# Mutating a minibinder against a Streptomyces SsgA family protein

The target is a Streptomyces protein of the SsgA family, which regulates sporulation and cell division.

Target sequence: MHVTLELATGAVLLTPDGDIPVPVTLRYCSSDPLAVRLVFPPSLTAEGREAAWAFARSLLAEGLATGSGLGSVRIRPAGPSHTLVRLCCAQASATLRFDTRTLRRFLARTHVVVAPADETAALCVEDDLAALFGGRF

Starting minibinder, 63 residues: MSKKEIIKLIKEKIKEMELPKGIIGPRVGVEKISDDNYEVLLILKVKSGQIYNEVFIVTRKRN

Modelled complex:
Amino acid sequence: MHVTLELATGAVLLTPDGDIPVPVTLRYCSSDPLAVRLVFPPSLTAEGREAAWAFARSLLAEGLATGSGLGSVRIRPAGPSHTLVRLCCAQASATLRFDTRTLRRFLARTHVVVAPADETAALCVEDDLAALFGGRF
Amino acid sequence: MSKKEIIKLIKEKIKEMELPKGIIGPRVGVEKISDDNYEVLLILKVKSGQIYNEVFIVTRKRN
């Protein structure tokens, strides 16, 4: 049985002209155990459709602790109660501020659904790609 | 698209990317979007403790 966790929350989009509250849903599916998603409602997307940004669950864990991220998603603490999530694509970036306790609680709930040790339970493309990189890391 | 073809396209795309040095823990997630399109989540842990995270689409090239 596949399990989906969702937590509707608010975040703050940081802009040079001021801060904008935005609704964001946090999503985790046991069928895709490596990923957490930030889901934005249709009204906030150029296509008029719900948009999801996937990133590693492990990135969220490290980002909450000490800060982490290379590439299109970067996460770091911002003071004792806030966490910044930067989303980058080729032409644009956005920085969202979240309440840290909310992110920690959501992460903890995802760990109850699929423990970190169980993330690699399915045979998949990642095993083939790991072998391709020469077998040892 | 076959699993073998998907893997080939993923490898080709990764070869175009500038990856970080010191990779110690790669993980790859793949999600089907359609018969011809797959979303790939590439996760590379590096020695510093940082996590490289990138999402890209691989698409069947049929004319």
């Amino acid at each position: 049985m596949h399990v989906t966790l969702e937590l509707a929350t608010g975040a703050v989009l940081l802009t040079p002209d001021g801060d904008i509250p935005v609704p964001v849903t946090l999503r985790y599916c046991s069928s895709d155990p490596l990923a957490v998603r930030l889901v934005f409602p249709p009204s906030l997307t150029a296509e008029g459709r719900e948009a999801a940004w996937a990133f590693a669950r492990s990135l969220l864990a490290e980002g909450l602790a000490t800060g982490s991220g290379l590439g299109s998603v970067r996460i770091r603490p911002a003071g004792p109660s806030h966490t910044l999530v930067r989303l980058c694509c080729a032409q644009a970036s956005a920085t969202l501020r979240f309440d840290t306790r909310t992110l920690r609680r959501f992460l903890a709930r995802t760990h109850v659904v699929v423990a970190p040790a169980d993330e690699t339970a399915a045979l998949c493309v990642e095993d083939d790609l790991a072998a391709l990189f020469g077998g040892r890391f | 698209m076959s699993k073998k073809e998907i893997i080939k396209l993923i490898k080709e795309k990764i070869k175009e990317m500038e990856l970080p040095k010191g990779i110690i823990g790669p993980r790859v997630g793949v999600e089907k979007i359609s018969d011809d399109n797959y979303e790939v989540l590439l996760i590379l842990k590096v020695k510093s403790g940082q996590i490289y995270n990138e999402v890209f689409i691989v698409t069947r090239k049929r004319n």

The target's site includes a largely hydrophobic patch around Leu34, Ala35 and Ala54 to Leu59, the charged Asp32 and Arg37, a loop from Ser68 to Ser72, and a loop and helix bearing Val125, Leu129 and Phe133. The binder meets these with a helix and three strands. All structures and binding outcomes here come from computational assessment of predicted complexes, with nothing measured. Each mutant is compared with its parent, the best design up to that point.

## P26I, I43F and Q50Y

Together, P26I, I43F and Q50Y are predicted to be very harmful. In the parent's strands, Pro26 rests on target Phe137, Ile43 on target Leu34 and Ala56, and Gln50 hydrogen-bonds to the backbone of target Gly69. Larger side chains may crowd these sites, but the mutant cannot be placed reliably, and no single mutation can be blamed.

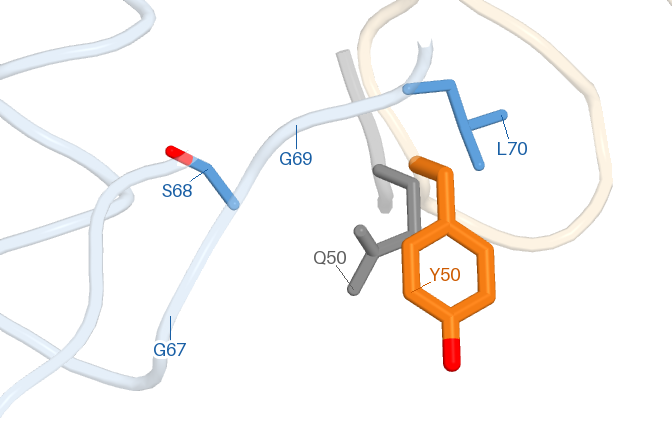
Q50Y beside target Gly67 to Leu70, with the old side chain gray, the new one orange and target residues blue. The close-ups each come from a single predicted structure, whose polar contacts are dashed; only those that persist from model to model count as bonds in the text.

## I7V

The helix mutation I7V is expected to help. Valine keeps the contact with target Val125 and adds Asp128. Binder Lys3 gains contacts with target Leu123 and Cys124 and a salt bridge to Asp128, although binder Val30 loses target Val125. The smaller side chain may let the helix settle closer. I7V is carried forward.

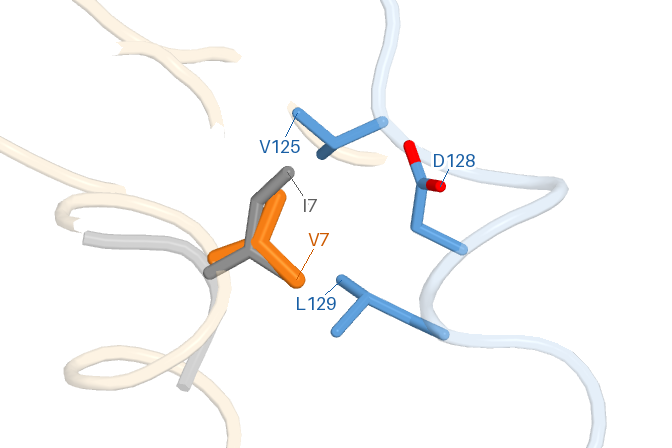
I7V beside target Val125, Asp128 and Leu129.

## N53M

The N53M mutant is predicted to bind far more weakly. In strand 3, the parent's Asn53 lies against target Phe55 and Leu59 and hydrogen-bonds to the Ala56 backbone, while its own backbone pairs with target Leu70 and Ser72. Methionine is longer and lacks the amide, which may explain why no dependable binding arrangement emerges.

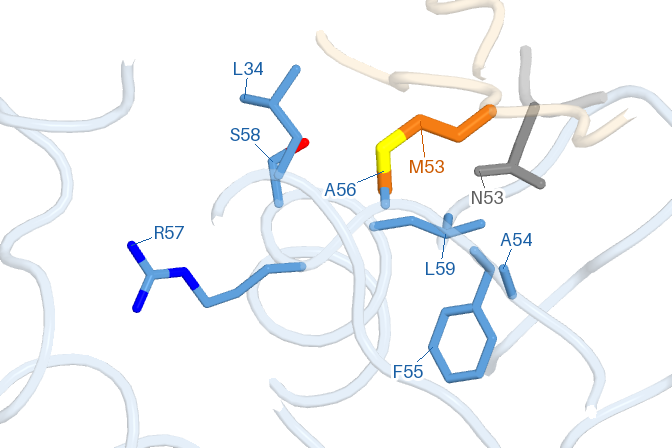
N53M laid onto the parent's pose, near target Leu34 and Ala54 to Leu59.

## E31Q

E31Q, in strand 1, is predicted to be harmless but no improvement. Glutamine removes a like charge beside target Asp32 and hydrogen-bonds to the Ser31 backbone, but gives up the salt bridge to target Arg37. These effects may cancel, and the parent stays.

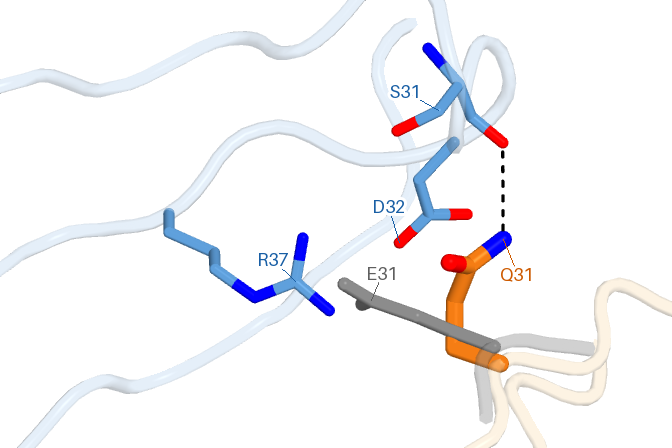
E31Q beside target Ser31, Asp32 and Arg37.

## G29W, E31F and L42F

Combining G29W, E31F and L42F is expected to hurt greatly. In the parent, Gly29 grazes target Leu34, Glu31 pairs with target Arg37, and Leu42 touches target Phe133. The mutant's placement is uncertain; plausibly, large aromatic rings suit the charged edge of the site poorly.

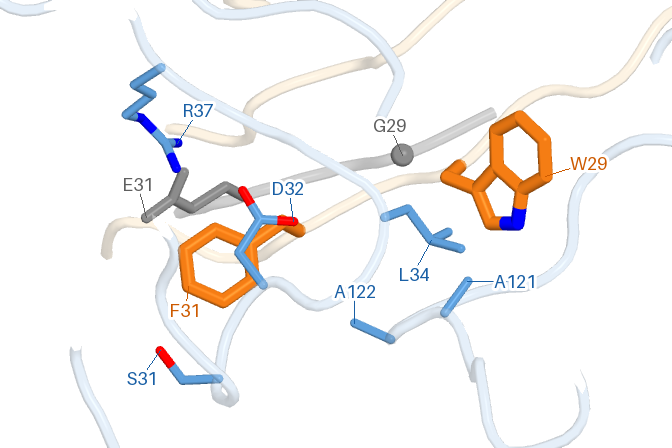
E31F and G29W near target Asp32, Leu34 and Arg37.

## L44I, V46Q and I51L

Much weaker binding is predicted for L44I, V46Q and I51L. Binder positions 44 and 46 still touch target Phe133 and Leu70, respectively. Binder Leu51 retains its packing but trades a backbone hydrogen bond with target Ser68 for one with Gly69, while binder Asn53 and Glu54 lose bonds to the same loop. Disturbed pairing along strand 3 is a possible cause.

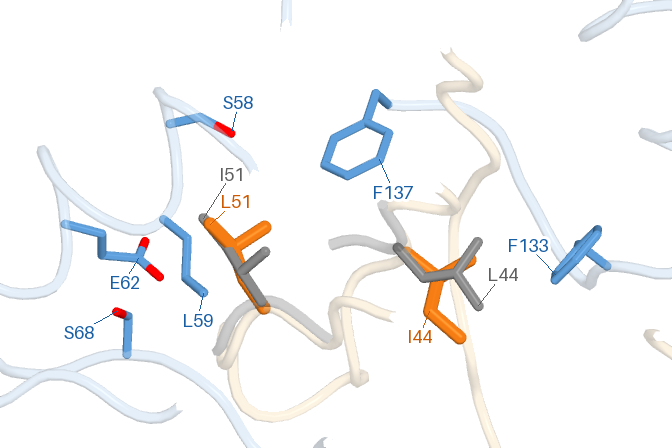
I51L and L44I with target Ser58, Leu59, Glu62, Ser68, Phe133 and Phe137.

## K11R, L42M and L44K

K11R, L42M and L44K are predicted to do severe harm. The parent's Lys11 lies on target Leu129 and Leu132, and both strand 2 leucines meet target Phe133. A charge at binder position 44 could spoil this hydrophobic cluster, though there is no trustworthy complex to confirm it.

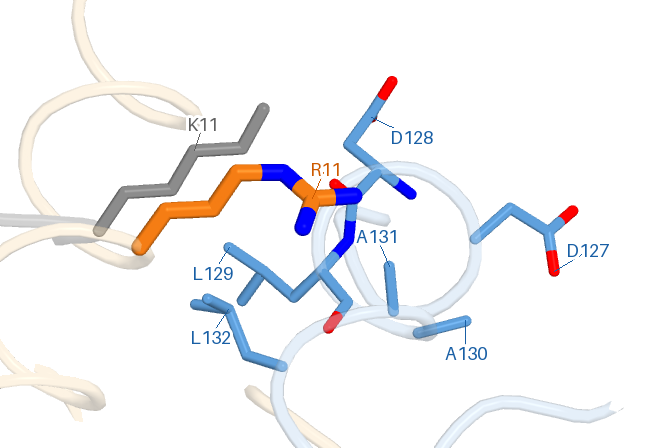
K11R laid onto the parent's pose, beside target Asp127 to Leu132.

## I24V, I43L and Y52F

The conservative set I24V, I43L and Y52F is expected to hurt. Binder position 24 remains peripheral, and Phe52 keeps tyrosine's contacts with target Leu70 and Gly71. Binder Leu43 holds target Ala56 but loses Leu34, suggesting that isoleucine's branching fits better, although the missing tyrosine hydroxyl could also matter.

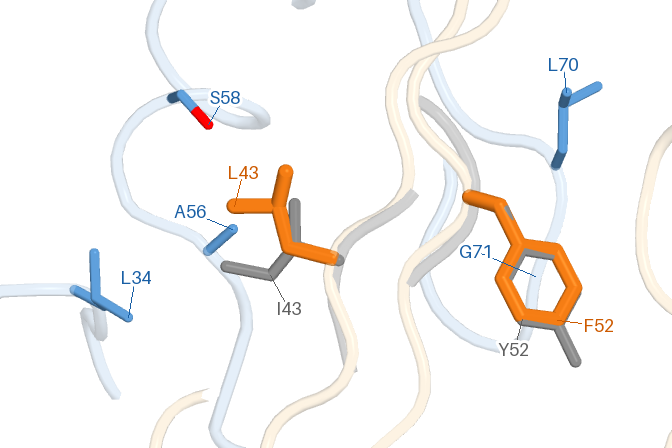
I43L and Y52F with target Leu34, Ala56, Ser58, Leu70 and Gly71.

## G25D, V28A and E31Q

With G25D, V28A and E31Q in strand 1, the mutant is predicted to bind more tightly. Binder Asp25, like the glycine, has no stable partner. Ala28 only brushes the target, where valine packed against Val125, Glu126 and Leu129. Binder Gln31 hydrogen-bonds to target Ser31 and Asp32, and binder Pro26, Arg27 and Val30 gain packing.

Since E31Q alone is neutral, the gain probably needs at least one of the other mutations, perhaps because alanine lets the strand reseat. All three are carried forward.

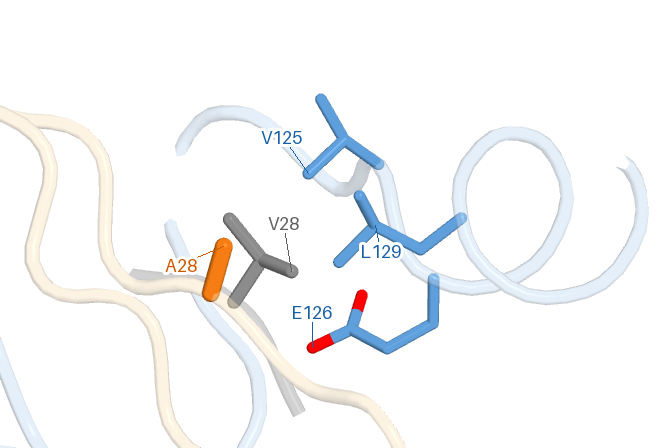
V28A beside target Val125, Glu126 and Leu129.

## E18D

E18D leaves predicted binding about the same. Neither acid at this binder loop position makes lasting contact with the target, and the mutation is not kept.

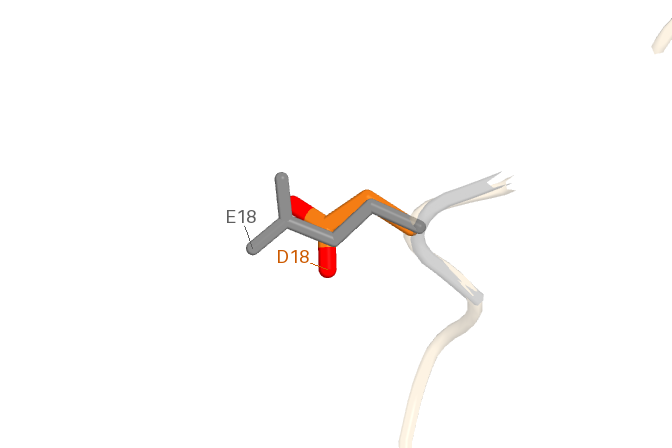
E18D, with no target residue close enough to draw.

## I14W, Q50E and Y52Q

A large loss in predicted binding follows I14W, Q50E and Y52Q. The parent's Ile14 sits against target Leu132 and Phe133, while its Gln50 and Tyr52 both touch target Leu70. Added bulk, a new charge or the lost ring could each contribute; the mutant's position is too uncertain to say.

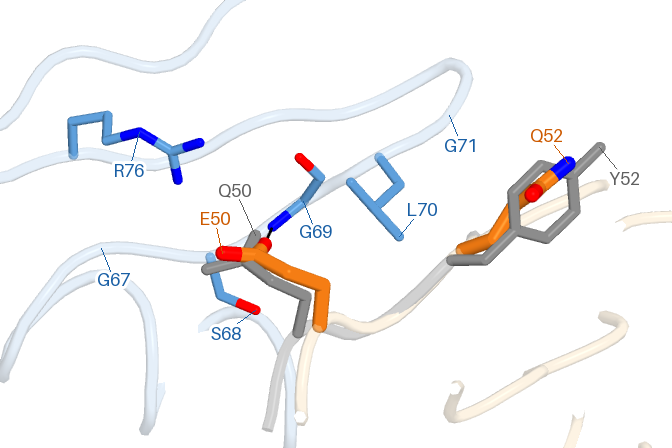
Q50E and Y52Q near target Gly67 to Gly71 and Arg76.

## Y52L

On its own, Y52L is predicted to be harmful. The binder's tyrosine covers target Leu70 and Gly71, whereas leucine reaches only Leu70. A flat ring probably lies better over the backbone that glycine leaves exposed.

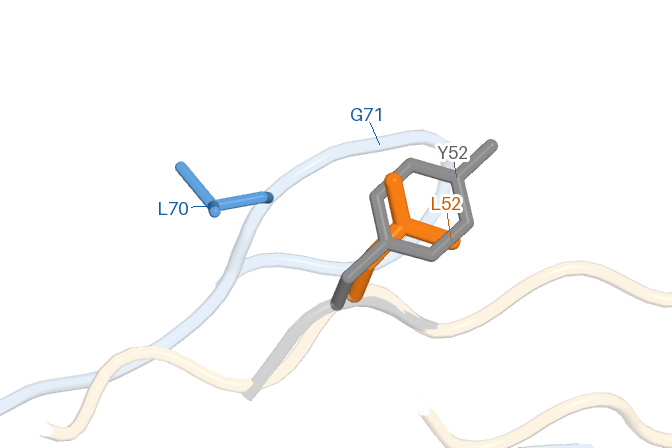
Y52L beside target Leu70 and Gly71.

## G29S, V46L and Q50N

G29S, V46L and Q50N are predicted to be helpful. Binder Ser29 adds a hydrogen bond to target Asp32, while Leu46 makes less contact with target Leu70 than valine does. The binder's shorter Asn50 keeps the bond to target Gly69 and adds one to Ser68, and binder Asn53 gains bonds to target Leu70 and Ser72. The richer polar network may explain the gain, though no mutation is isolated. This mutant becomes the parent.

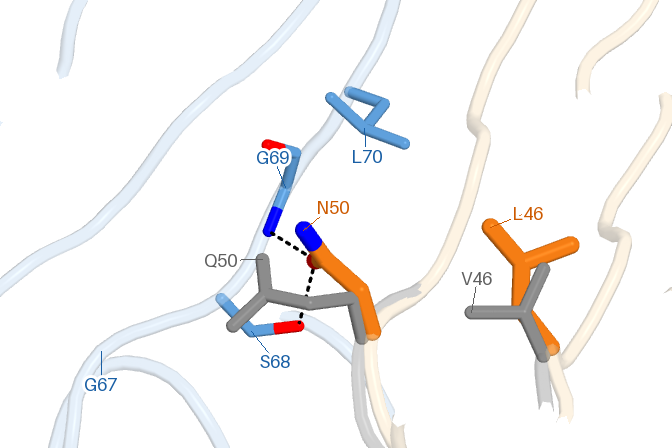
Q50N and V46L beside target Gly67 to Leu70.

## V30I

V30I is expected to make little difference. In strand 1, isoleucine keeps the contact with target Leu123 and also reaches Val125, but the extra packing brings no evident benefit. The parent retains valine.

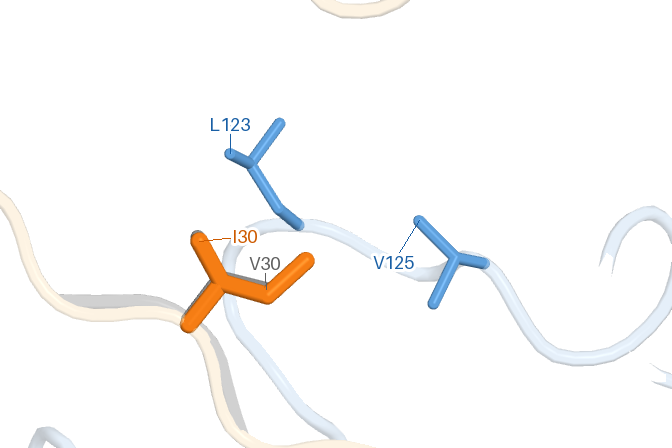
V30I beside target Leu123 and Val125.

## N37T

The prediction for N37T is essentially unchanged binding. This strand 2 position has no consistent target partner with either side chain, and asparagine stays.

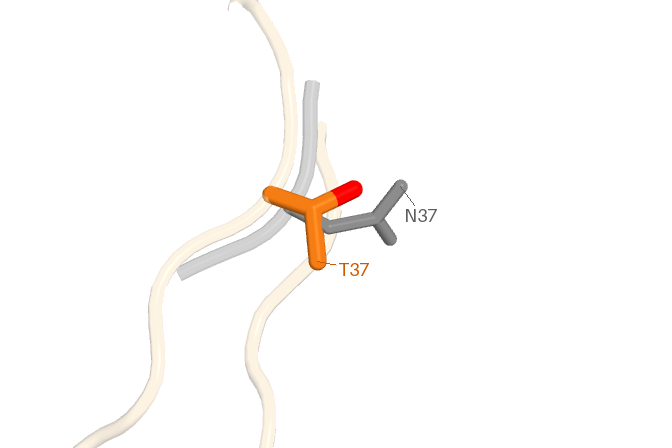
N37T, with no target residue within drawing distance.

## K11F, P26S and E39Y

The mutant carrying K11F, P26S and E39Y is predicted to bind more weakly. Binder Phe11 adds contact with target Leu132, and Ser26 keeps proline's partners, target Leu129 and Phe133. Binder Tyr39 touches target Ala54 but forfeits the salt bridge to Arg37. Losing that bridge, or proline's rigidity, may outweigh the new contacts.

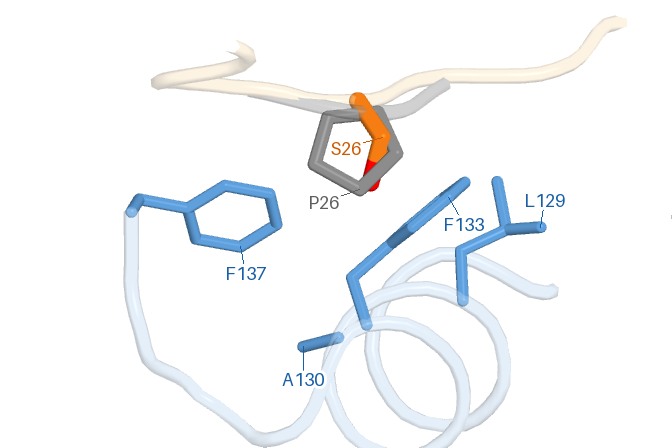
P26S beside target Leu129, Ala130, Phe133 and Phe137.

## P20V, Q31M and L44N

P20V, Q31M and L44N are expected to hurt badly. The parent's loop residue Pro20 only skims target Leu70, but its Gln31 hydrogen-bonds to target Asp32 and its Leu44 meets target Phe133. No convincing complex is found, perhaps because a polar contact becomes greasy and a greasy one polar.

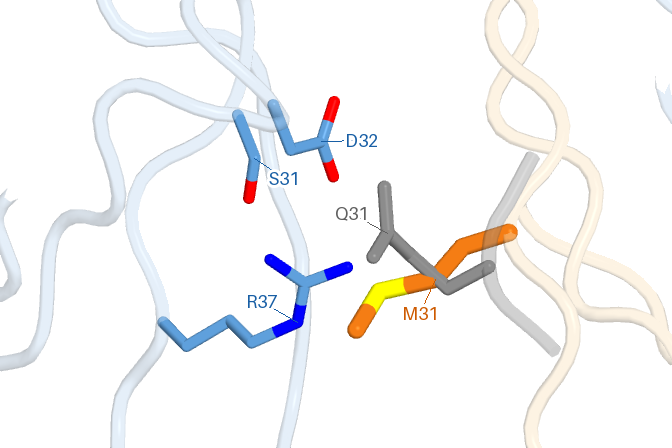
Q31M beside target Ser31, Asp32 and Arg37.

## I6L

I6L is predicted to be harmless, with no gain, and is not kept. Leucine loses isoleucine's contact with target Leu123, and binder Val7 loses target Val125. This end of the helix appears to tolerate some lost packing.

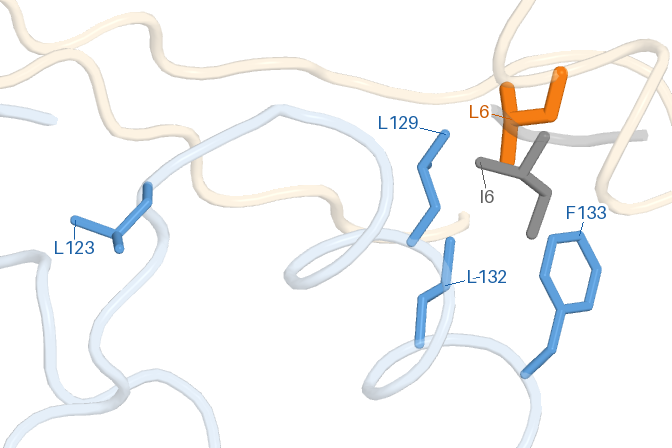
I6L with target Leu123, Leu129, Leu132 and Phe133.

## S29T, Q31K and L41F

Predicted binding falls sharply with S29T, Q31K and L41F. Both strand 1 positions lose their hydrogen bonds to target Asp32: binder Thr29 touches target Leu34 instead, and Lys31 finds no stable partner despite its opposite charge. Binder Phe41 adds target Ala56 to leucine's contacts, while the binder's helix loses packing on target Leu123 and Asp128. Lost bonds and displacement by the larger ring are both plausible causes.

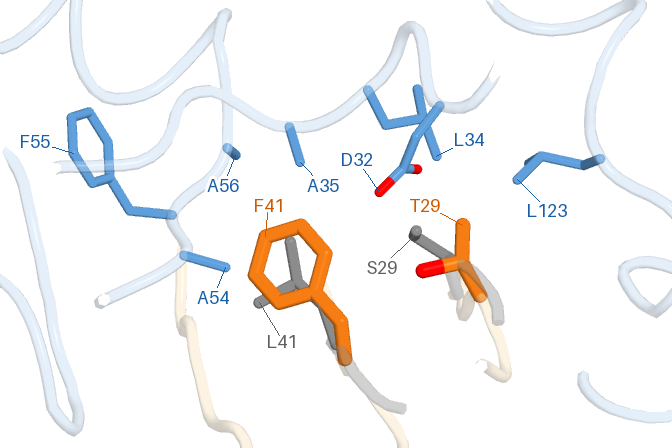
L41F and S29T near target Asp32, Leu34, Ala35 and Ala54 to Ala56.

## The resulting design

The best design overall is the G29S, V46L and Q50N mutant, which also inherits I7V, G25D, V28A and E31Q. It is predicted to bind far more tightly than the start, with a confidently modelled interface.

Final sequence: MSKKEIVKLIKEKIKEMELPKGIIDPRASVQKISDDNYEVLLILKLKSGNIYNEVFIVTRKRN

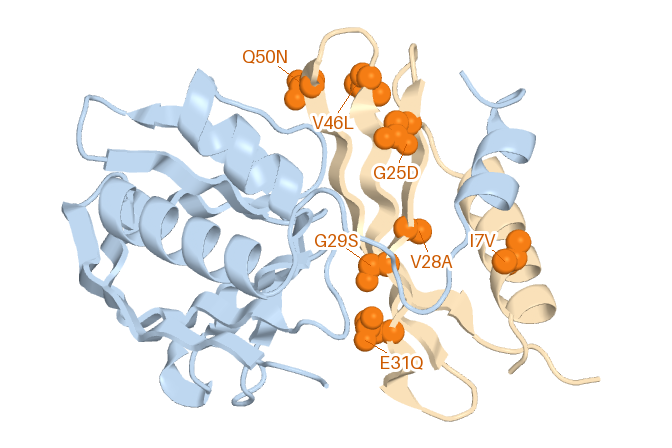
The final complex, with the target pale blue, the binder pale orange and side chains that differ from the start as orange spheres.

## What this target wants from a binder

The predictions favor a strand that pairs with the target's Ser68 to Ser72 loop, using binder Asn50, Ile51, Tyr52 and Asn53. Single mutations give the clearest support for a short amide at 53 and a ring at 52.

They also favor moderately sized aliphatic side chains on the hydrophobic surfaces: binder Leu41 and Ile43 near target Ala35 and Ala56, and binder Ile14 and Leu44 on target Phe133. Near the target's charges, the preferred design offers neutral hydrogen-bond donors, Ser29 and Gln31, to target Asp32, and Glu39 to target Arg37. These preferences rest mostly on combined mutations and are less certain.

Near target Val125, the predictions favor a smaller side chain at binder position 7 and perhaps 28. They argue against crowding the interface with new aromatic rings, placing polar groups at binder position 44, or replacing hydrogen-bonding side chains with hydrophobic ones.